Mutating a nanobody against a nuclear transport factor 2 family protein

An arginine on a strand near the C-terminus stood out in the binding site of this target, a nuclear transport factor 2 family protein from Bacteroidota. It shared the site with other charged residues, several aromatic rings and polar loops. All structures and binding effects described here were computed, and none was tested by experiment.

Target sequence: MKKFSFIISILFVSISSNAQSDASTIRDIETVCNYYLIGGTNGDSIMYSKAFAPDGQMRFVRNDTLFNVSLKDFMARMKNSGIKQNRTTKIENIQVFGTAATAKLTIEYPTFFYHDIMGLLKTKDGWKIVSKIFYREDKTK

Starting nanobody: DVQLQASGGGSVQAGGSLRLSCVASQNLDNFYDMGWYRQVPGSQRERVALIDDFFPTYAGSVEGRFTISRDNAKNSIYLQMNNLKPEDSAVYYCRADGDRIYWGQGTQVTVSS

Co-folded model of the target and the binder:
Amino acid sequence: MKKFSFIISILFVSISSNAQSDASTIRDIETVCNYYLIGGTNGDSIMYSKAFAPDGQMRFVRNDTLFNVSLKDFMARMKNSGIKQNRTTKIENIQVFGTAATAKLTIEYPTFFYHDIMGLLKTKDGWKIVSKIFYREDKTK
Amino acid sequence: DVQLQASGGGSVQAGGSLRLSCVASQNLDNFYDMGWYRQVPGSQRERVALIDDFFPTYAGSVEGRFTISRDNAKNSIYLQMNNLKPEDSAVYYCRADGDRIYWGQGTQVTVSS
């Protein structure tokens, strides 16, 4: 009877420790992604800048041409306007591997989507987006 | 309310150039998407070029000949149209997407062979 109770206690400690660590890491990455998503929706360039490592890169293809823009230059395009964008946002999927992670974000405007695939690293200053690739999906036929 | 004022249309011979301008009554930061559309009679408006927060995108038929640009200080976007062809003849409209979709008045472009 005491051995069965002892086994249950060990299992709870093991499960609780792992679940809390994974949930805390996921929450931290969501916070970083939301600096980008909420900052962009609200025209808040100060919040927006918290998301990115400035020496990181944004890459995308338009008209079959590959573009490369530093995340420093990407952030510099954003003004601290305070103007709320007519869009909705979603964090779709987060995968974590030690100090590296990916996050899939969806940004929906009335006539198109952005599909973002973010690469994140855990730095001494916390998690940062170091890579942004994206695709613009138009809703028109 | 938002006003978009388009100008710069006209008549040119094939191979010529025109520059269209669109002046907004508000700061361009109020818009998440801006672009140029064109329409020939009996057809729907087609997107020619757009400029969002990142880089321009062009219709395949104008790629390499047309350039969209943005000047925030003048609240303006432009369409530089080079090496014009008769099939580029249309009414050109500027569009801005913000709290709702805004259209400028059309400006006629006519390219003769």

Numbering ran sequentially along each chain, without an antibody scheme. Mutations were always in the nanobody, and each variant was made from and compared with the best so far, called the working design.

Y32I+R95P replaced CDR1 Tyr32, which lay against the target's Tyr109, Pro110 and Phe112, and CDR3 Arg95, which grazed its Thr111. The variant ranked far worse and had no reliable binding pose. Lost ring packing or a proline-strained backbone could have been responsible.

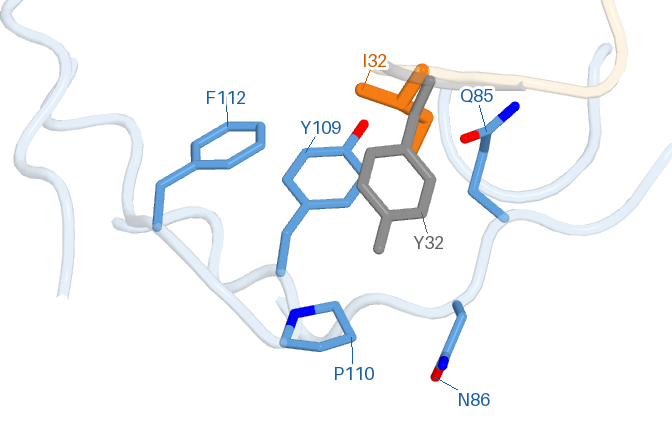
Y32I near target Tyr109, Pro110 and Phe112, with the old side chain gray, the new one orange and target residues blue. The close-ups each come from a single predicted structure, whose polar contacts are dashed; a bond that most other predictions lack is treated as absent in the text.

Y32L+L50Y+F55M+G98L changed the same tyrosine and CDR3 Gly98, which had no steady contact. In CDR2, Leu50 had rested on the target's Arg136, and Phe55 on its Phe60 and Val69, with a backbone hydrogen bond to Arg62. Predicted affinity fell sharply. Without a credible complex, no single mutation could be blamed.

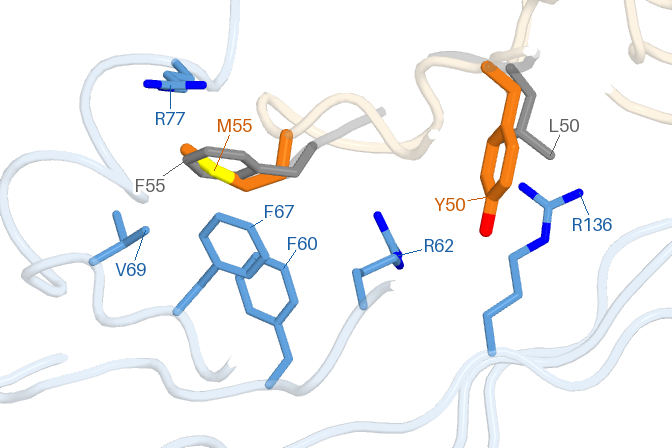
F55M and L50Y near target Phe60, Arg62, Val69 and Arg136.

Y58W enlarged a CDR2 residue whose backbone hydrogen-bonded to the target's Asn63. This variant ranked better and became the working design. Tryptophan kept the bond and also packed against Asn63, while the nanobody's Glu63 lost that contact. The broader ring probably covered this loop residue more effectively.

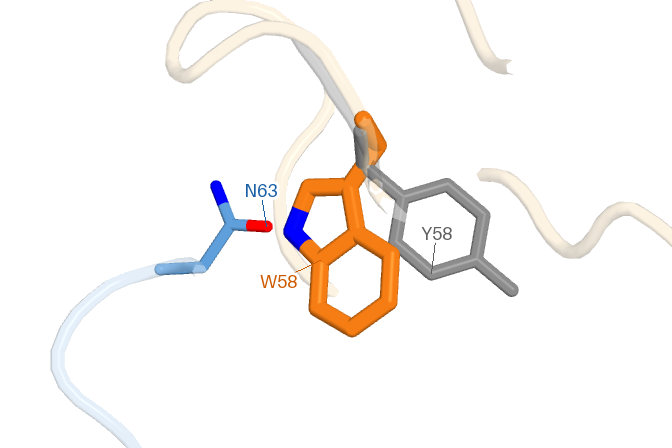
Y58W beside target Asn63.

D33E lengthened CDR1 Asp33, which touched the target's Phe112 and formed a salt bridge with its Arg136. The result was far inferior by the score, and its pose was uncertain. Since the charge was unchanged, the extra methylene may have been hard to accommodate with the surrounding loop as it then stood.

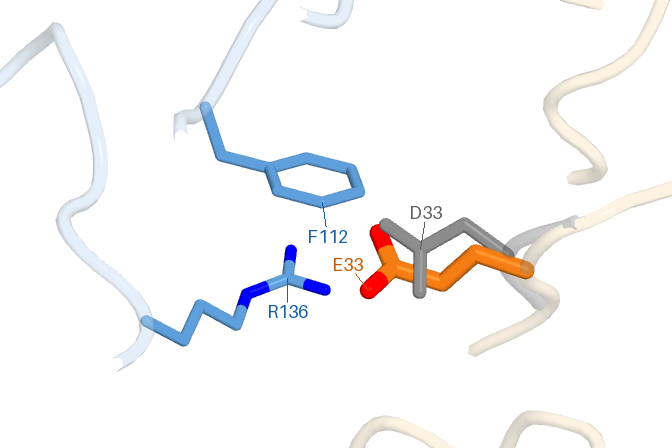
D33E near target Phe112 and Arg136.

F55T removed the ring that sat against the target's Phe60, Val69 and Arg77, at the position whose backbone bonded to Arg62. Predicted affinity dropped steeply. The nanobody adopted a different pose, with threonine only brushing target Arg77 and Tyr114. A small polar side chain apparently could not anchor CDR2 on this hydrophobic patch.

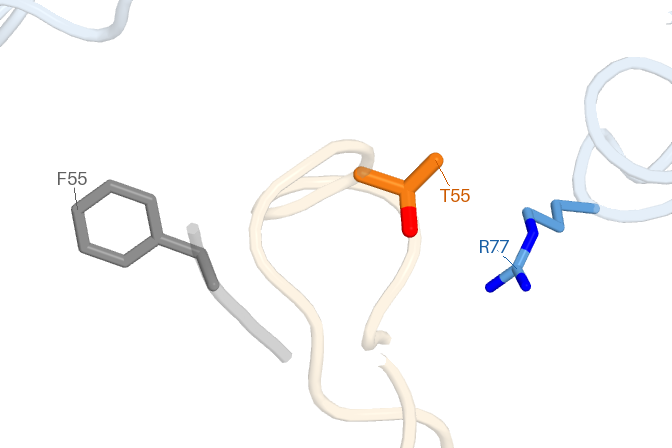
F55T near target Arg77.

L50H+D53L+F55R+D99E altered Leu50, on the target's Arg136, and Phe55, on that patch. It also changed CDR2 Asp53, marginally touching target Arg77 and Gln85, and CDR3 Asp99, marginally touching Asn86. It ranked much worse, with no dependable pose. Putting a positive charge on a nonpolar surface flanked by arginines was one plausible cause.

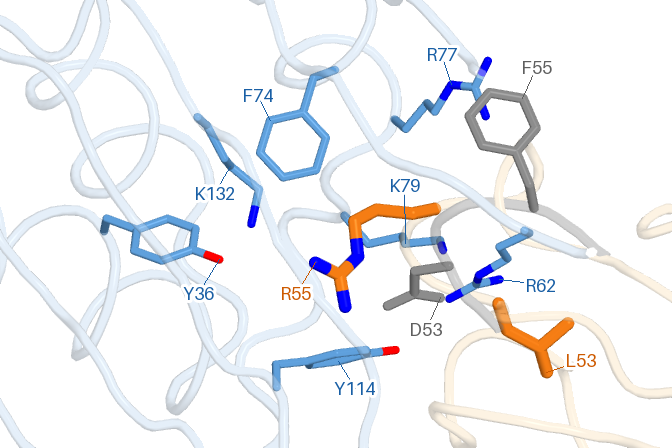
F55R and D53L near target Arg62, Phe74 and Arg77.

N30R+D53N changed two peripheral residues: CDR1 Asn30 skimmed the target's Ile83, and Asp53 its Arg77 and Gln85. Predicted affinity rose, and both mutations joined Y58W in the working design. Arg30 still only skimmed Ile83, while Asn53 lightly touched Tyr109 and Tyr114. These faint contacts did not explain the gain.

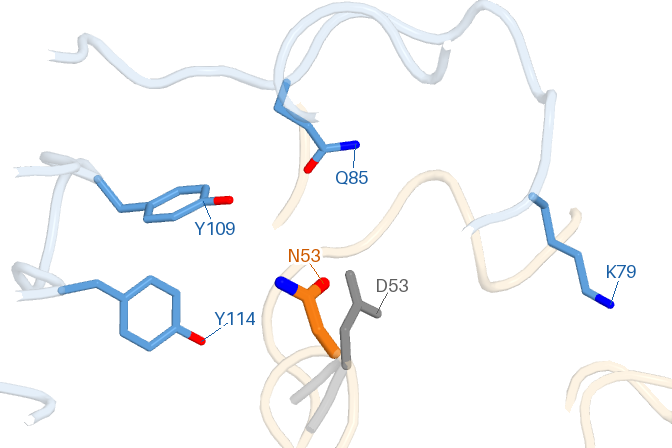
D53N near target Gln85, Tyr109 and Tyr114.

D29Q+F54I replaced CDR1 Asp29, which lay against the target's Lys79, and CDR2 Phe54, which packed on its Phe74 and made a backbone hydrogen bond to Arg77. The variant was inferior by the score. Gln29 stayed on Lys79, but Ile54 lost both interactions and merely grazed Arg87 and Tyr109. Losing ring-to-ring packing probably mattered, although removing a negative charge near lysine may also have contributed.

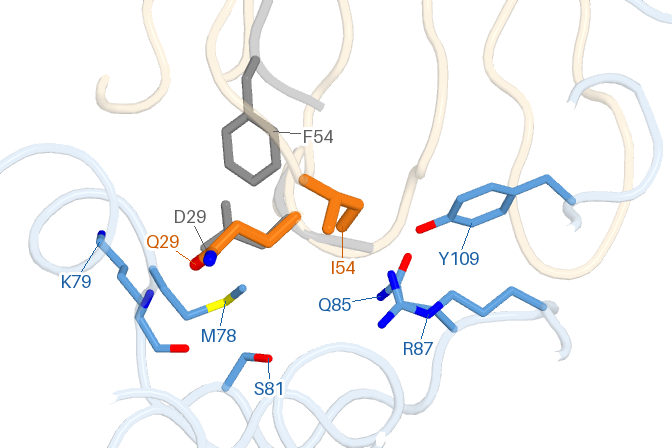
F54I and D29Q near target Lys79, Arg87 and Tyr109.

Y32P+D33E+D97E+R100G spanned CDR1 and CDR3. Tyr32 had packed on the target's Tyr109 and Phe112, and Asp33 had touched Phe112 and paired with Arg136. Asp97 had barely reached target Thr111, and Arg100 had no steady partner. The combination ranked better, and all four mutations entered the working design.

Pro32 lay against the target's Gln85 and Tyr109, Glu33 kept the aspartate's contacts, and Gly100 remained free. Glu97 hydrogen-bonded to the side chain and backbone of target Thr111 and packed on both Thr111 and Phe112. New hydrogen bonds also joined nanobody Arg30, Thr57 and Arg95 to target Gln85, Arg62 and Thr111, respectively. In exchange, the nanobody's Asp52 lost its links to Tyr114 and Arg136, and Thr57 its bond to Asn63.

The longer reach of Glu97 may have helped, but no mutation could be credited separately. D33E, so damaging alone, was tolerated here, perhaps because the neighboring proline reshaped CDR1.

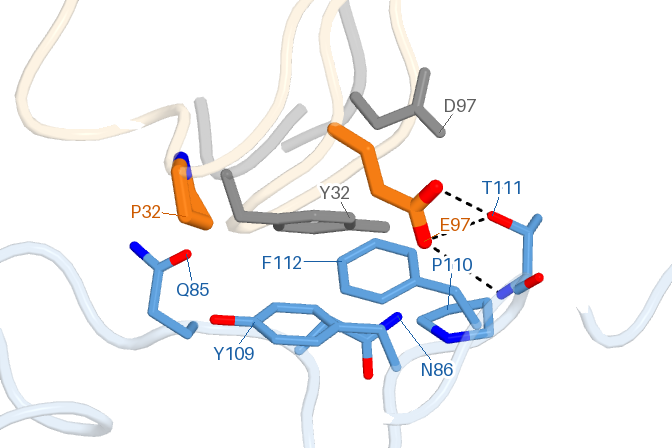
Y32P and D97E near target Gln85, Tyr109, Thr111 and Phe112.

F55L+G98L changed Phe55, now on the target's Phe60, Phe67 and Val69, and Gly98, now bonded backbone to backbone with its Asn86. Predicted affinity fell. The pose shifted, leaving Leu55 on Met58 and Phe60 without the backbone bond to Arg62, and Leu98 only brushing Asn86 and Pro110. CDR1 lost contact with target Lys79 and Gln85, despite new packing elsewhere. Leucine may have matched neither the ring's breadth nor glycine's flexibility.

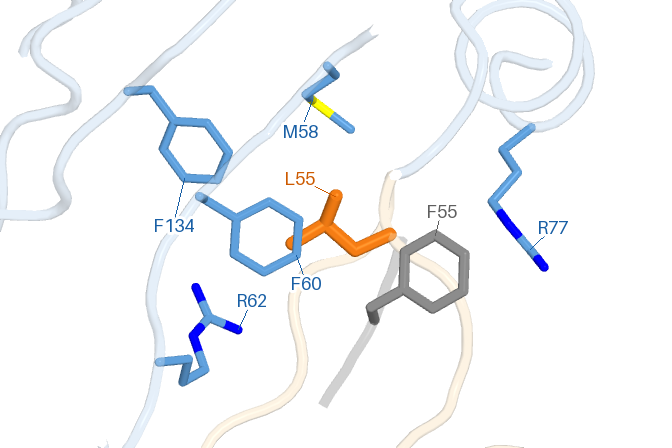
F55L near target Met58, Phe60 and Arg62.

D29Q+P32F+G98N+I101V altered Asp29, on the target's Lys79, and Pro32, on its Gln85 and Tyr109. In CDR3 it replaced Gly98, bonded to Asn86, and Ile101, which grazed Pro110 and Thr111. This variant ranked far worse and could not be placed with confidence. Exchanging proline and glycine may have disturbed the shapes of both loops.

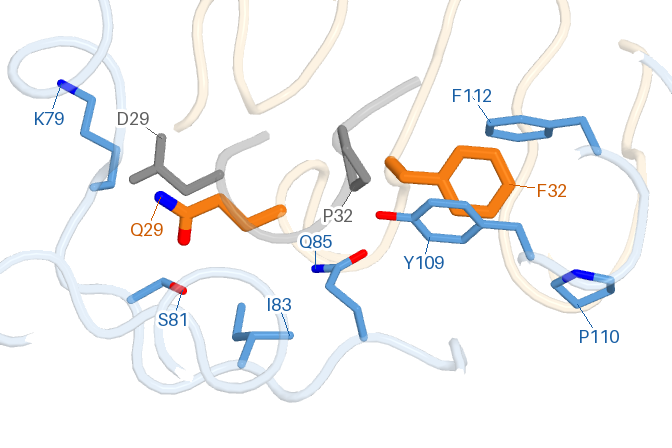
P32F and D29Q near target Lys79, Gln85 and Tyr109.

P32K+F54G+T57I+G98L replaced the same proline and glycine. It also changed Phe54, on the target's Met58 and Phe74, and CDR2 Thr57, hydrogen-bonded to its Arg62. By the score it was greatly inferior, and no convincing pose emerged. Removing both a ring and a hydroxyl from CDR2 may have hurt, though the other mutations obscured the cause.

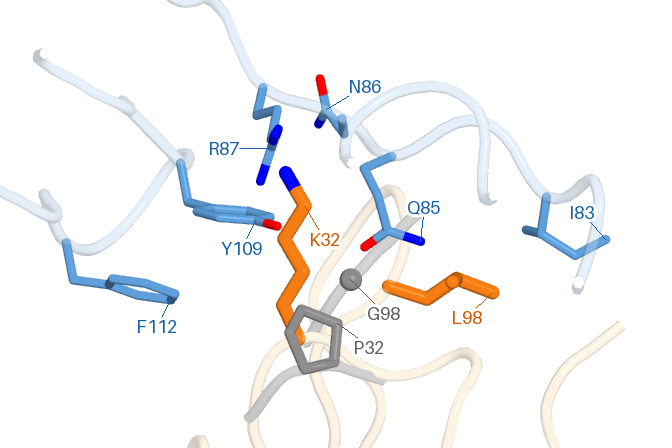
P32K and G98L near target Gln85, Asn86 and Tyr109.

T57V+E97L put nonpolar side chains in place of Thr57 and Glu97, which hydrogen-bonded to the target's Arg62 and Thr111, respectively. A large fall in predicted affinity followed. Val57 still packed on Arg62, and Leu97 lay on Pro110 and Phe112, but neither kept its hydrogen bonding. The nanobody's Arg95 also let go of Thr111, and Arg30 and Pro32 of Gln85. Packing and new bonds elsewhere apparently could not replace these interactions.

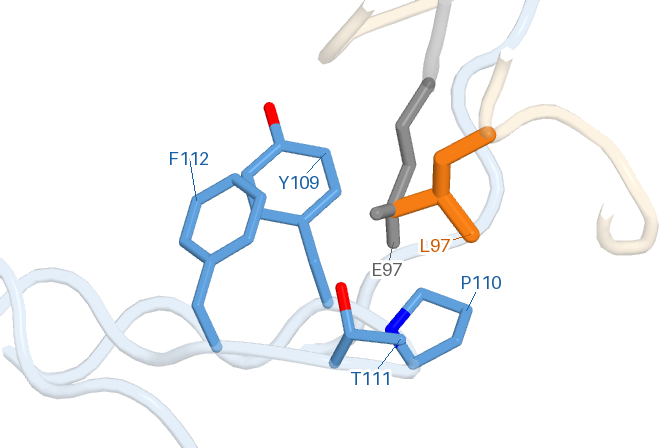
E97L near target Pro110, Thr111 and Phe112.

E33Y+D52K+N53F+F54Y changed Glu33 and CDR2 Asp52, the salt-bridge partners of the target's Arg136 and Arg62. Asn53 and Phe54 had both made backbone bonds to target Arg77, with Phe54 also on Met58 and Phe74. The variant ranked much worse and lacked a trustworthy pose. Removing both acids and introducing lysine near an arginine probably spoiled the charge match.

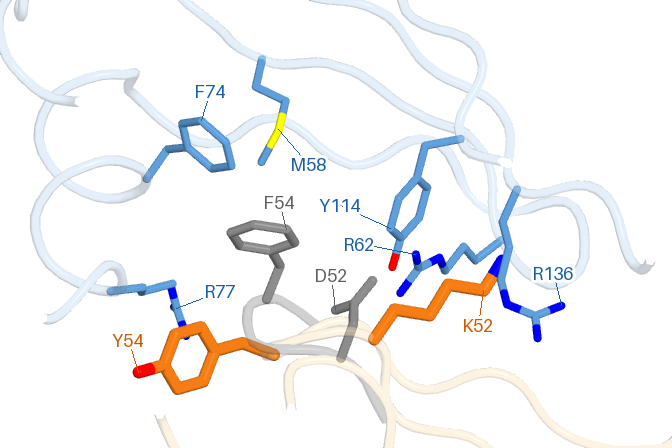
F54Y and D52K near target Met58, Arg62, Phe74 and Arg136.

L50F+F54Y+R95H+E97T replaced Leu50, on the target's Arg136, and Phe54, on its Met58 and Phe74, along with Arg95 and Glu97, both bonded to Thr111. Predicted affinity declined steeply. Phe50 stayed on Arg136, and Tyr54 kept the old contacts while adding Tyr114 and Phe134. However, His95 had no steady partner, Thr97 barely reached Thr111, and Arg30 lost its bond to Gln85. The shortened CDR3 side chains seemed the likelier cause, although a buried tyrosine hydroxyl could also have been costly.

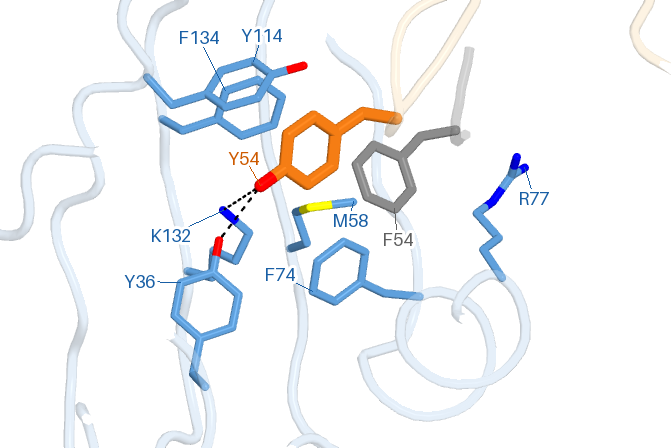
F54Y near target Met58, Phe74, Tyr114 and Phe134.

The best design overall was N30R+Y32P+D33E+D53N+Y58W+D97E+R100G. It ranked far better than the starting nanobody, and its modeled interface was of moderate confidence.

Final sequence: DVQLQASGGGSVQAGGSLRLSCVASQNLDRFPEMGWYRQVPGSQRERVALIDNFFPTWAGSVEGRFTISRDNAKNSIYLQMNNLKPEDSAVYYCRAEGDGIYWGQGTQVTVSS

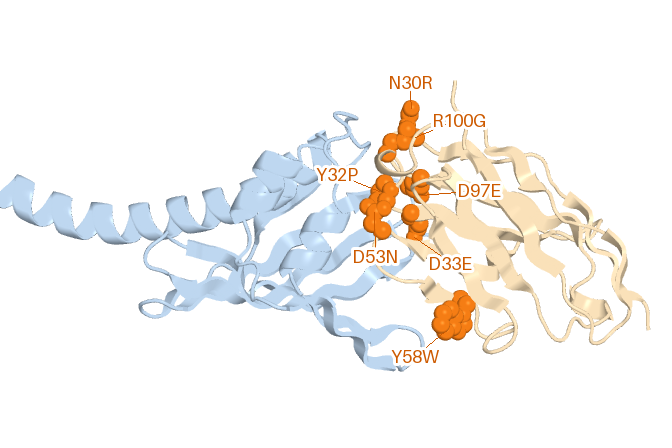
The final complex, with the target pale blue, the nanobody pale orange and side chains that differ from the start as orange spheres.

The predictions favored a binder with phenylalanines at positions 54 and 55, the first on the target's Met58 and Phe74 and the second on its Phe60, Phe67 and Val69. They favored acids at 33 and 52 facing target Arg136 and Arg62, a threonine hydroxyl at 57 for Arg62, and tryptophan at 58 over Asn63. The target's Thr111 was best served by long polar side chains, Arg95 and Glu97, while the binder's Pro32 and Gly98 fitted beside target Gln85 and Asn86.

The predictions disfavored shrinking the CDR2 rings, placing positive charge near the target's arginines, and trading hydrogen-bonding side chains for shorter or nonpolar ones. Much of this evidence came from combined mutations, and even the choice between aspartate and glutamate at position 33 depended on the accompanying changes.